Side-chain swaps in a minibinder against a YbgC/FadM thioesterase

The target was a YbgC/FadM family acyl-CoA thioesterase from Alphaproteobacteria. Its site comprised a strand, the start of a helix and neighbouring loops. All structures and binding effects described here, however plausible, were computed rather than measured.

Target sequence: MPVRIYYEDTDLSGVVYHANYLRFMERGRSEYFRCAGIARLASLDGPEPTAWTLRKVALEYFRPARLDDLVTVRTRCIALTGARMVAEQAIHARGELLVQGQVEACIMTRKSVQRFPARNCGYPKS

Starting binder, 84 residues: GGEEIEVEVEAELGEEAIILRIKEERYSEEEGPLEIELTLVVPFDENWTKEDYIKAGDNFLNNVSVLLSEEALKEAKKKFEEAL

Initially, the binder's third strand paired with the target backbone at Arg55, Val57, Leu59 and Tyr61, while its helix lay against target Asp11, Tyr17, His18, Ala19 and Leu22. Each trial altered the binder and was compared with the parent sequence, meaning the best design up to that point.

The first trial changed the binder by E30Y and G32L, and predicted binding was impaired. Loop residue 30 lost a faint contact with target Ser112. Leu32, in the strand, reached target Met108 where glycine had no steady partner, but the binder shifted and its Pro33 stopped resting against target Arg55. Both swaps were dropped.

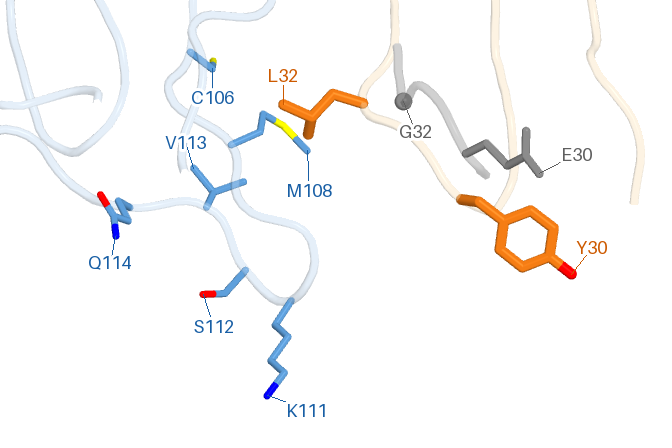
G32L and E30Y near target Met108 and Ser112, with old side chains gray, new ones orange and target residues blue. Throughout, dashed lines are the polar contacts of just the one model drawn; only those that persist from model to model count as bonds in the text.

For the E37K variant, predicted affinity rose. Like glutamate, the lysine paired through its backbone with target Val57 and Leu59 and lay against Ala58, so its own contacts did not explain the gain. A shift in pose brought binder Leu38 against target Leu59, which may have helped. E37K entered the parent sequence.

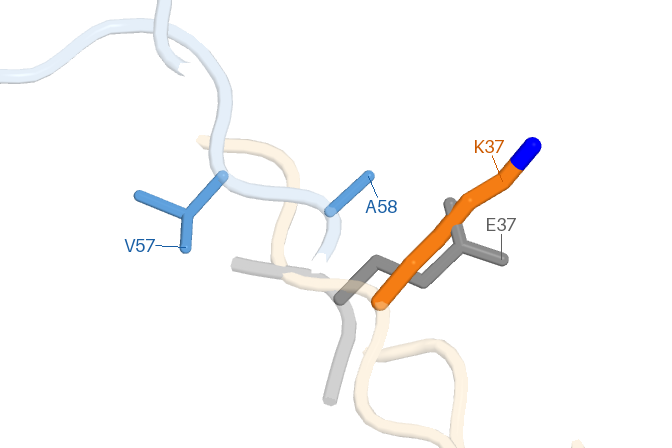
E37K beside target Val57 and Ala58.

With P33N, F60L and N63K, the modelled hold on the target loosened greatly, and no reliable complex emerged. Binder Pro33 had contacted target Arg55; in the helix, Phe60 had lain against target His18 and Tyr61, and Asn63 had hydrogen-bonded to target Asp11 and His18. Any of these losses could have been responsible, and none of the swaps was kept.

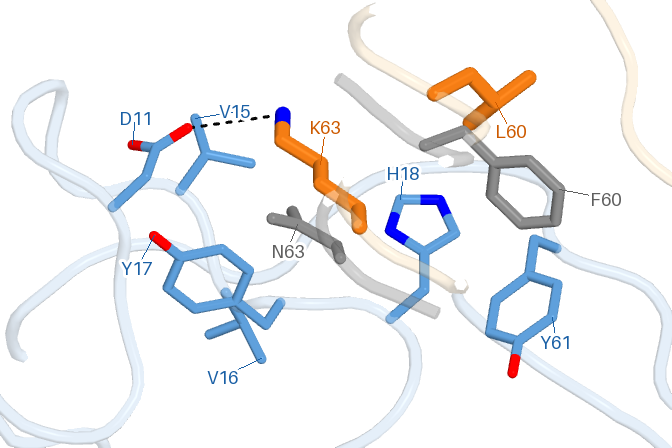
N63K and F60L near target Asp11, His18 and Tyr61.

The binder bearing E30K, E31L and F60Q was predicted to fall far short of the parent sequence and was discarded. Its placement was uncertain. Both glutamates had only grazed the target near Arg119, so losing the Phe60 ring from target His18 and Tyr61 seemed the likelier cause, although removing the acids may also have counted.

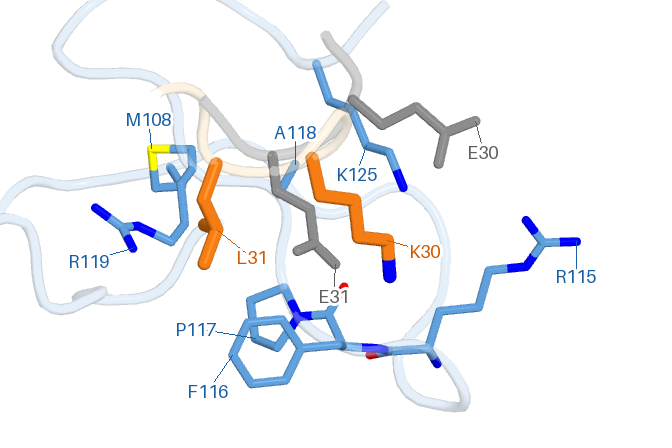
E31L and E30K, overlaid on the earlier pose, near target Met108 and Arg119.

The next trial examined N63M and V66F, which sharply diminished predicted binding and were dropped. No dependable pose was found. Methionine could not reproduce the side-chain hydrogen bonds of Asn63, and phenylalanine added bulk where valine had just brushed target Ala19.

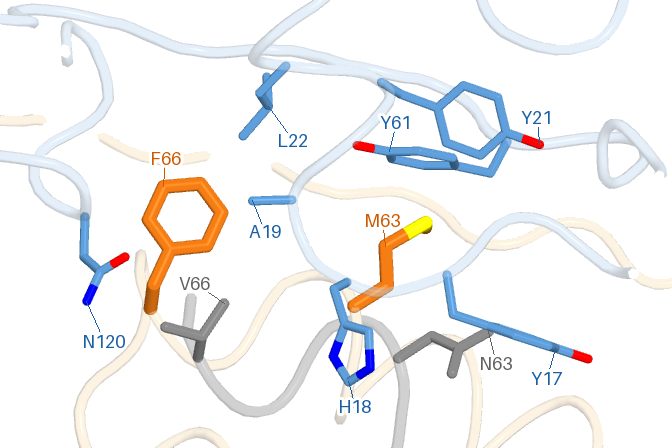
N63M and V66F near target Tyr17, His18 and Ala19.

The binder was then changed by N63W alone, and severe impairment was predicted. Again the complex could not be modelled reliably. The indole was probably too large for the polar niche by target Asp11, Tyr17 and His18, and Asn63 stayed.

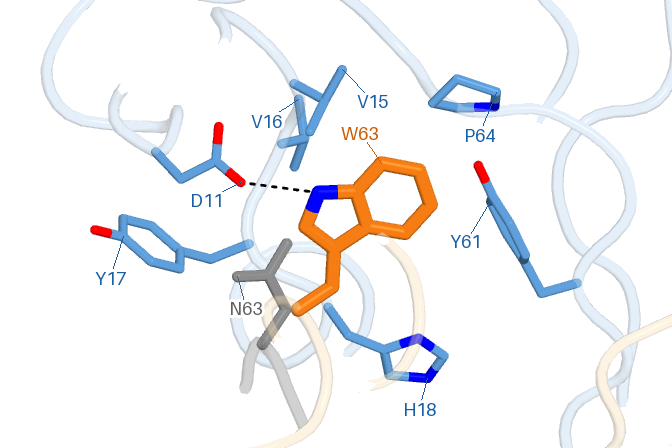
N63W near target Asp11, Tyr17 and His18.

For the E35I and I36F variant, computed affinity fell. Ile35 kept the backbone pairing and touched target Lys56, while Phe36 extended a marginal contact with target Val57 into packing with Val57 and Phe116. However, the pose moved and binder Leu38 left target Leu59. The added hydrophobic contact evidently did not compensate, and neither swap was retained.

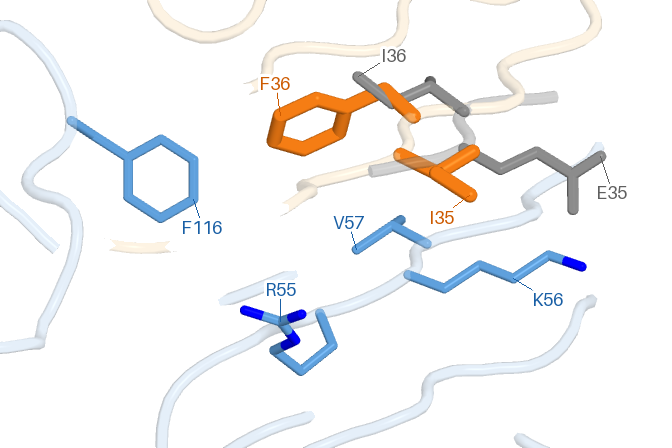
E35I and I36F near target Lys56, Val57 and Phe116.

With I36S, K37E and L40P, the predicted hold loosened drastically, and all were rejected. The model gave no trustworthy pose. Besides reversing the earlier gain at 37, the swaps replaced binder residues lightly touching target Val57 and Tyr61. Proline, which lacks a backbone NH, may also have distorted the pairing strand.

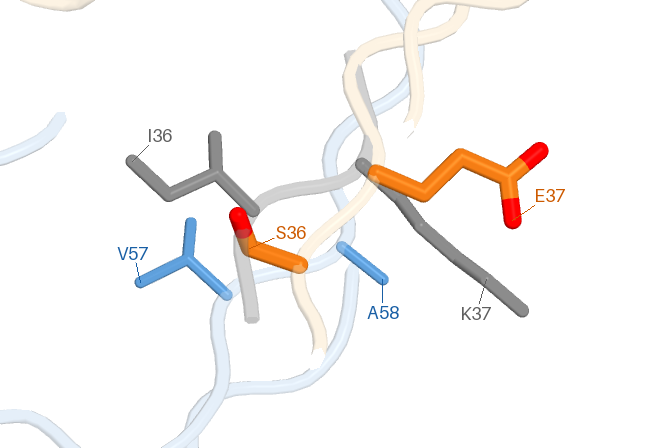
K37E and I36S, overlaid on the earlier pose, beside target Val57 and Ala58.

The binder bearing E16D and N63D outperformed the parent sequence in the prediction. Loop residue 16 had no steady target contact in either form. Asp63 hydrogen-bonded to both the side chain and backbone of target His18, and in the shifted pose binder Asn59 bonded to target Ser13. A carboxylate suits the exposed NH groups at the start of a helix, which may have offset the like charge of nearby target Asp11. The swaps were not tested separately, and both were carried forward.

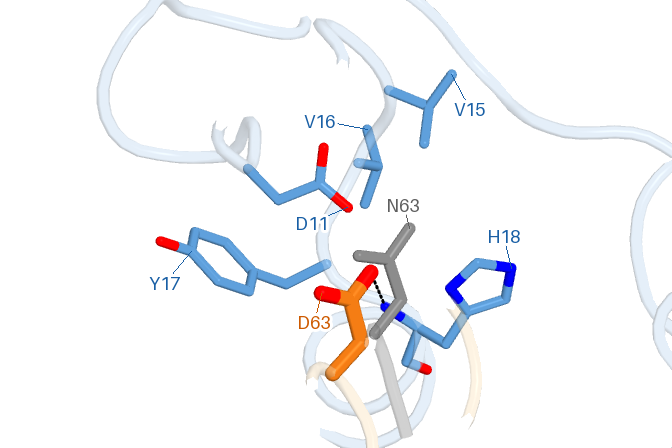
N63D near target Asp11, Tyr17 and His18.

E35N was examined next, and predicted binding was greatly diminished. Asparagine retained the backbone bonds to target Arg55 and Val57 and the contact with Lys56. Yet the pose shifted, weakening the binder's contacts at Pro33, Asn59 and Asp63. Glutamate, which stayed, may have supplied a useful negative charge beside target Arg55 and Lys56, although no salt bridge was seen.

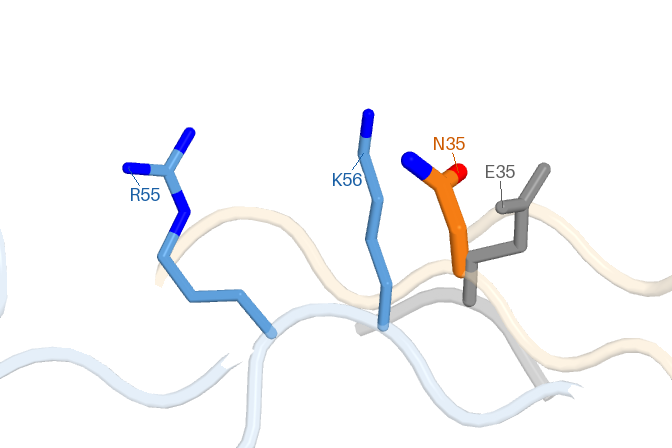
E35N beside target Arg55 and Lys56.

Changing the binder by E31Y brought a large predicted impairment. This strand position traded a faint contact with target Pro117 for equally faint ones with Arg55 and Arg110. Farther away, binder Asn59 lost its hydrogen bonds to target Asp11 and Ser13. The local contacts did not explain so large an effect, and Glu31 stayed.

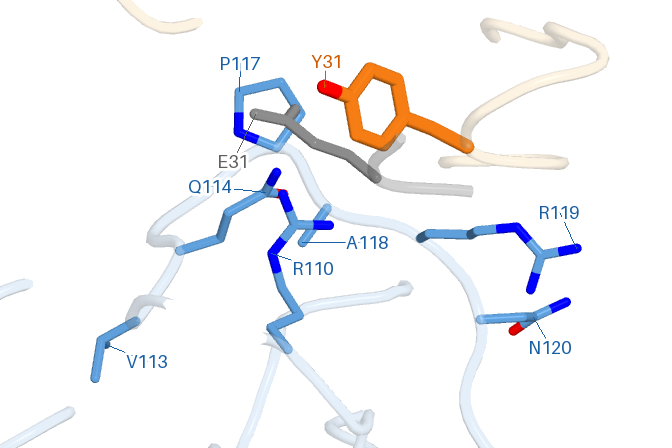
E31Y near target Arg110, Pro117 and Arg119.

For the variant with E35Q, L38I and S65T, modelled affinity fell steeply. Gln35 kept its backbone pairing but left target Lys56, and Ile38 kept target Tyr61 but lost Leu59. Helix residue 65 had no steady target contact either way. The result again suggested a preference for Glu35, though L38I could have shared the cost. All were discarded.

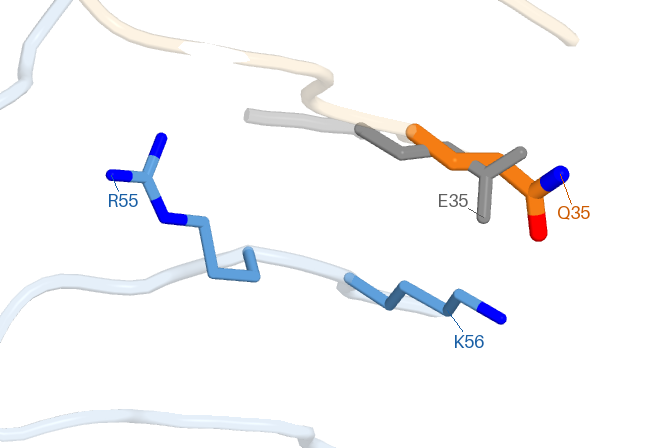
E35Q beside target Arg55 and Lys56.

With E31Q, L67E and L68I, the predicted hold loosened greatly, and the parent sequence stood. Gln31 only skimmed the target, and residue 68 remained without a steady partner. Leu67 had covered target Ala19 and Leu22, whereas glutamate reached only Ala19 and plausibly suited this nonpolar patch poorly. Binder Asn59 also lost its hydrogen bonds.

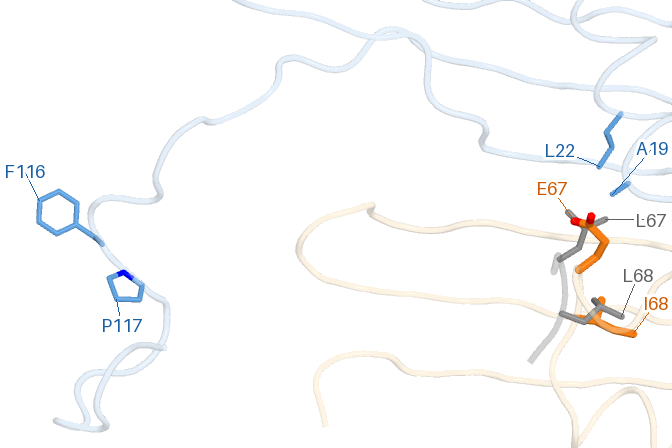
L67E and L68I near target Ala19 and Leu22.

The binder bearing V66S and L67F was predicted to underperform the parent sequence. Phe67 still covered target Ala19 and Leu22, but Ser66 lost valine's light contact with Ala19, and binder Asn59 again parted from target Asp11 and Ser13. The larger ring may have displaced the helix slightly. Neither swap was kept.

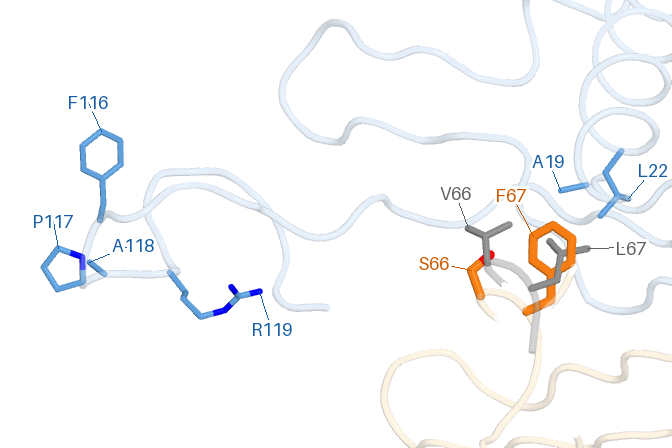
L67F and V66S near target Ala19, Leu22 and Phe116.

L40F, V41I and D52N were examined together and enhanced predicted binding. Phe40 lightly touched target His18 as well as Tyr61, which leucine had also grazed. Ile41 preserved valine's backbone bond to target Tyr61 and its packing with Phe62, while helix residue 52 had no steady target contact. Fuller packing by these aromatic residues was plausible, but no single swap could be credited. All joined the parent sequence.

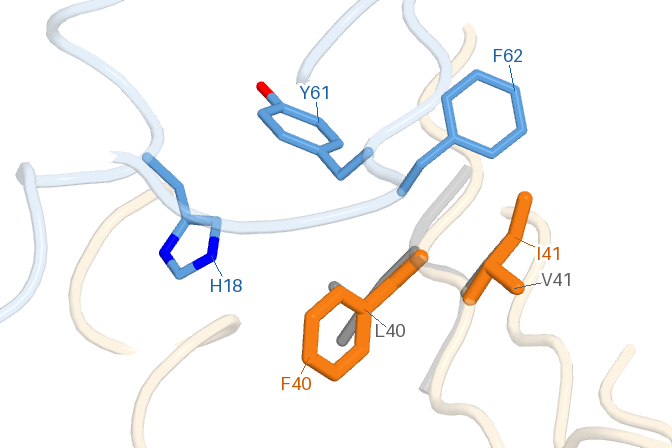
V41I and L40F near target His18, Tyr61 and Phe62.

When the binder was changed by D63S, predicted binding was impaired. Serine kept the hydrogen bonds to target His18 but no longer lay against Asp11 or Tyr17. The shifted binder gained a salt bridge from its Glu3 to target Arg119, while losing the Asn59 hydrogen bonds and the contact between its Leu38 and target Leu59. Serine was probably too small to fill the niche, and Asp63 stayed.

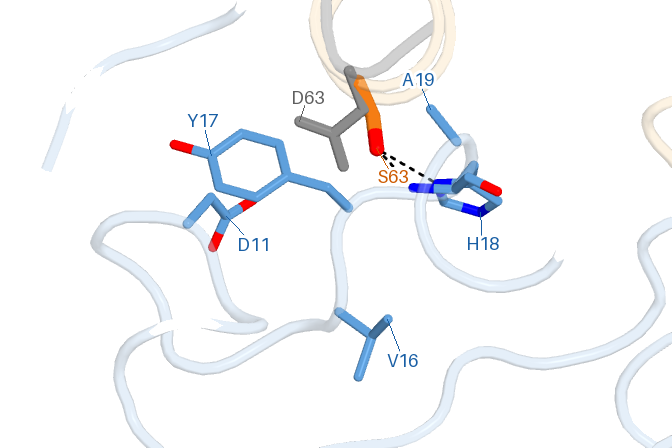
D63S near target Asp11, Tyr17 and His18.

For the D63Y variant, computed affinity fell sharply, and the swap was rejected. No credible pose remained. Like tryptophan earlier, tyrosine probably could not fit where aspartate had bonded to target His18.

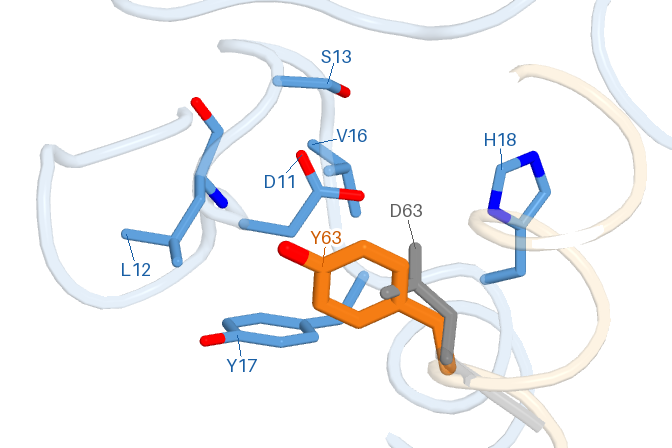
D63Y, overlaid on the earlier pose, near target Asp11, Tyr17 and His18.

With P33Q and F60S, the modelled hold loosened greatly. Gln33 lost proline's backbone bond and packing with target Arg55, and Ser60 only brushed target His18 and left Tyr61. Binder Phe40 closed in on target Tyr61, but Asn59 and Asp63 lost hydrogen bonds. Both the strand and the helix appeared less well seated, and the swaps were dropped.

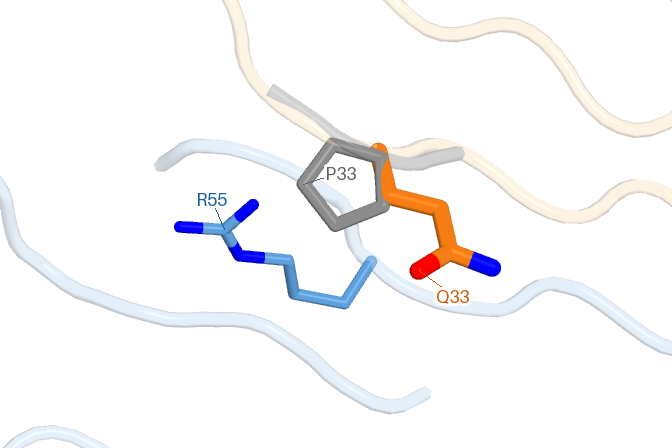
P33Q beside target Arg55.

The binder bearing E30D and K37P fell far below the parent sequence in predicted binding and was discarded. It could not be placed reliably. Glu30 had made no steady target contact, whereas the Lys37 backbone had paired with target Val57 and Leu59. Proline cannot donate a backbone hydrogen bond, making K37P the likelier cause.

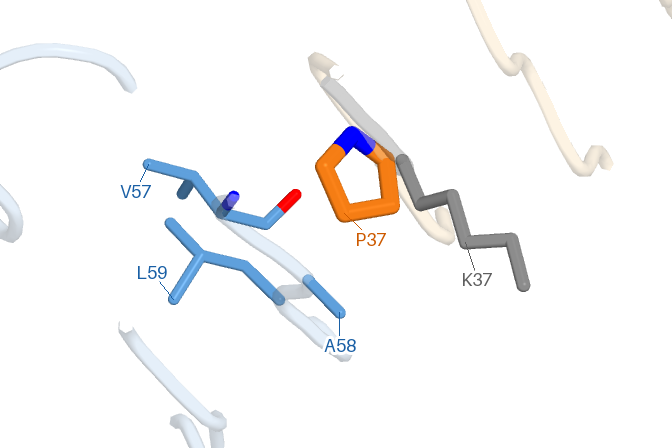
K37P, overlaid on the earlier pose, beside target Val57, Ala58 and Leu59.

The best design overall carried E16D, E37K, L40F, V41I, D52N and N63D. It was predicted to bind far better than the starting binder, with a confidently modelled interface.

Final binder: GGEEIEVEVEAELGEDAIILRIKEERYSEEEGPLEIKLTFIVPFDENWTKENYIKAGDNFLNDVSVLLSEEALKEAKKKFEEAL

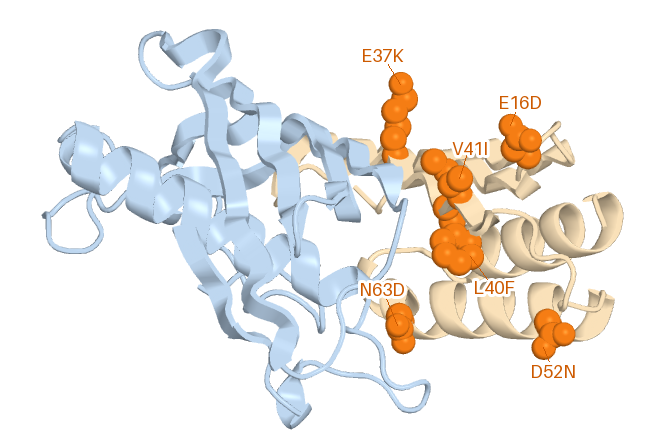
The final complex, with the target pale blue, the binder pale orange and side chains that differ from the start as orange spheres.

The predictions favored a binder strand whose backbone at 35, 37, 39 and 41 paired with target Arg55, Val57, Leu59 and Tyr61. Along it, they favored glutamate at 31 and 35 and lysine over glutamate at 37. The best design also had Pro33 and Leu34 against target Arg55, Leu38 against target Leu59 and Tyr61, and hydrophobic residues at 40 and 41.

On the binder helix, they favored a compact hydrogen-bond acceptor at 63, with aspartate in the best design, and Asn59 within reach of target Asp11 and Ser13. Nonpolar packing came from Phe60 against target His18 and Tyr61, Val64 against His18, and Leu67 against Ala19 and Leu22. The predictions disfavored bulky residues or serine at 63 and replacement of Glu31 or Glu35. Proline within the paired stretch, replacement of Phe60 and charge at 67 also accompanied large predicted losses, although each was tried only alongside other swaps.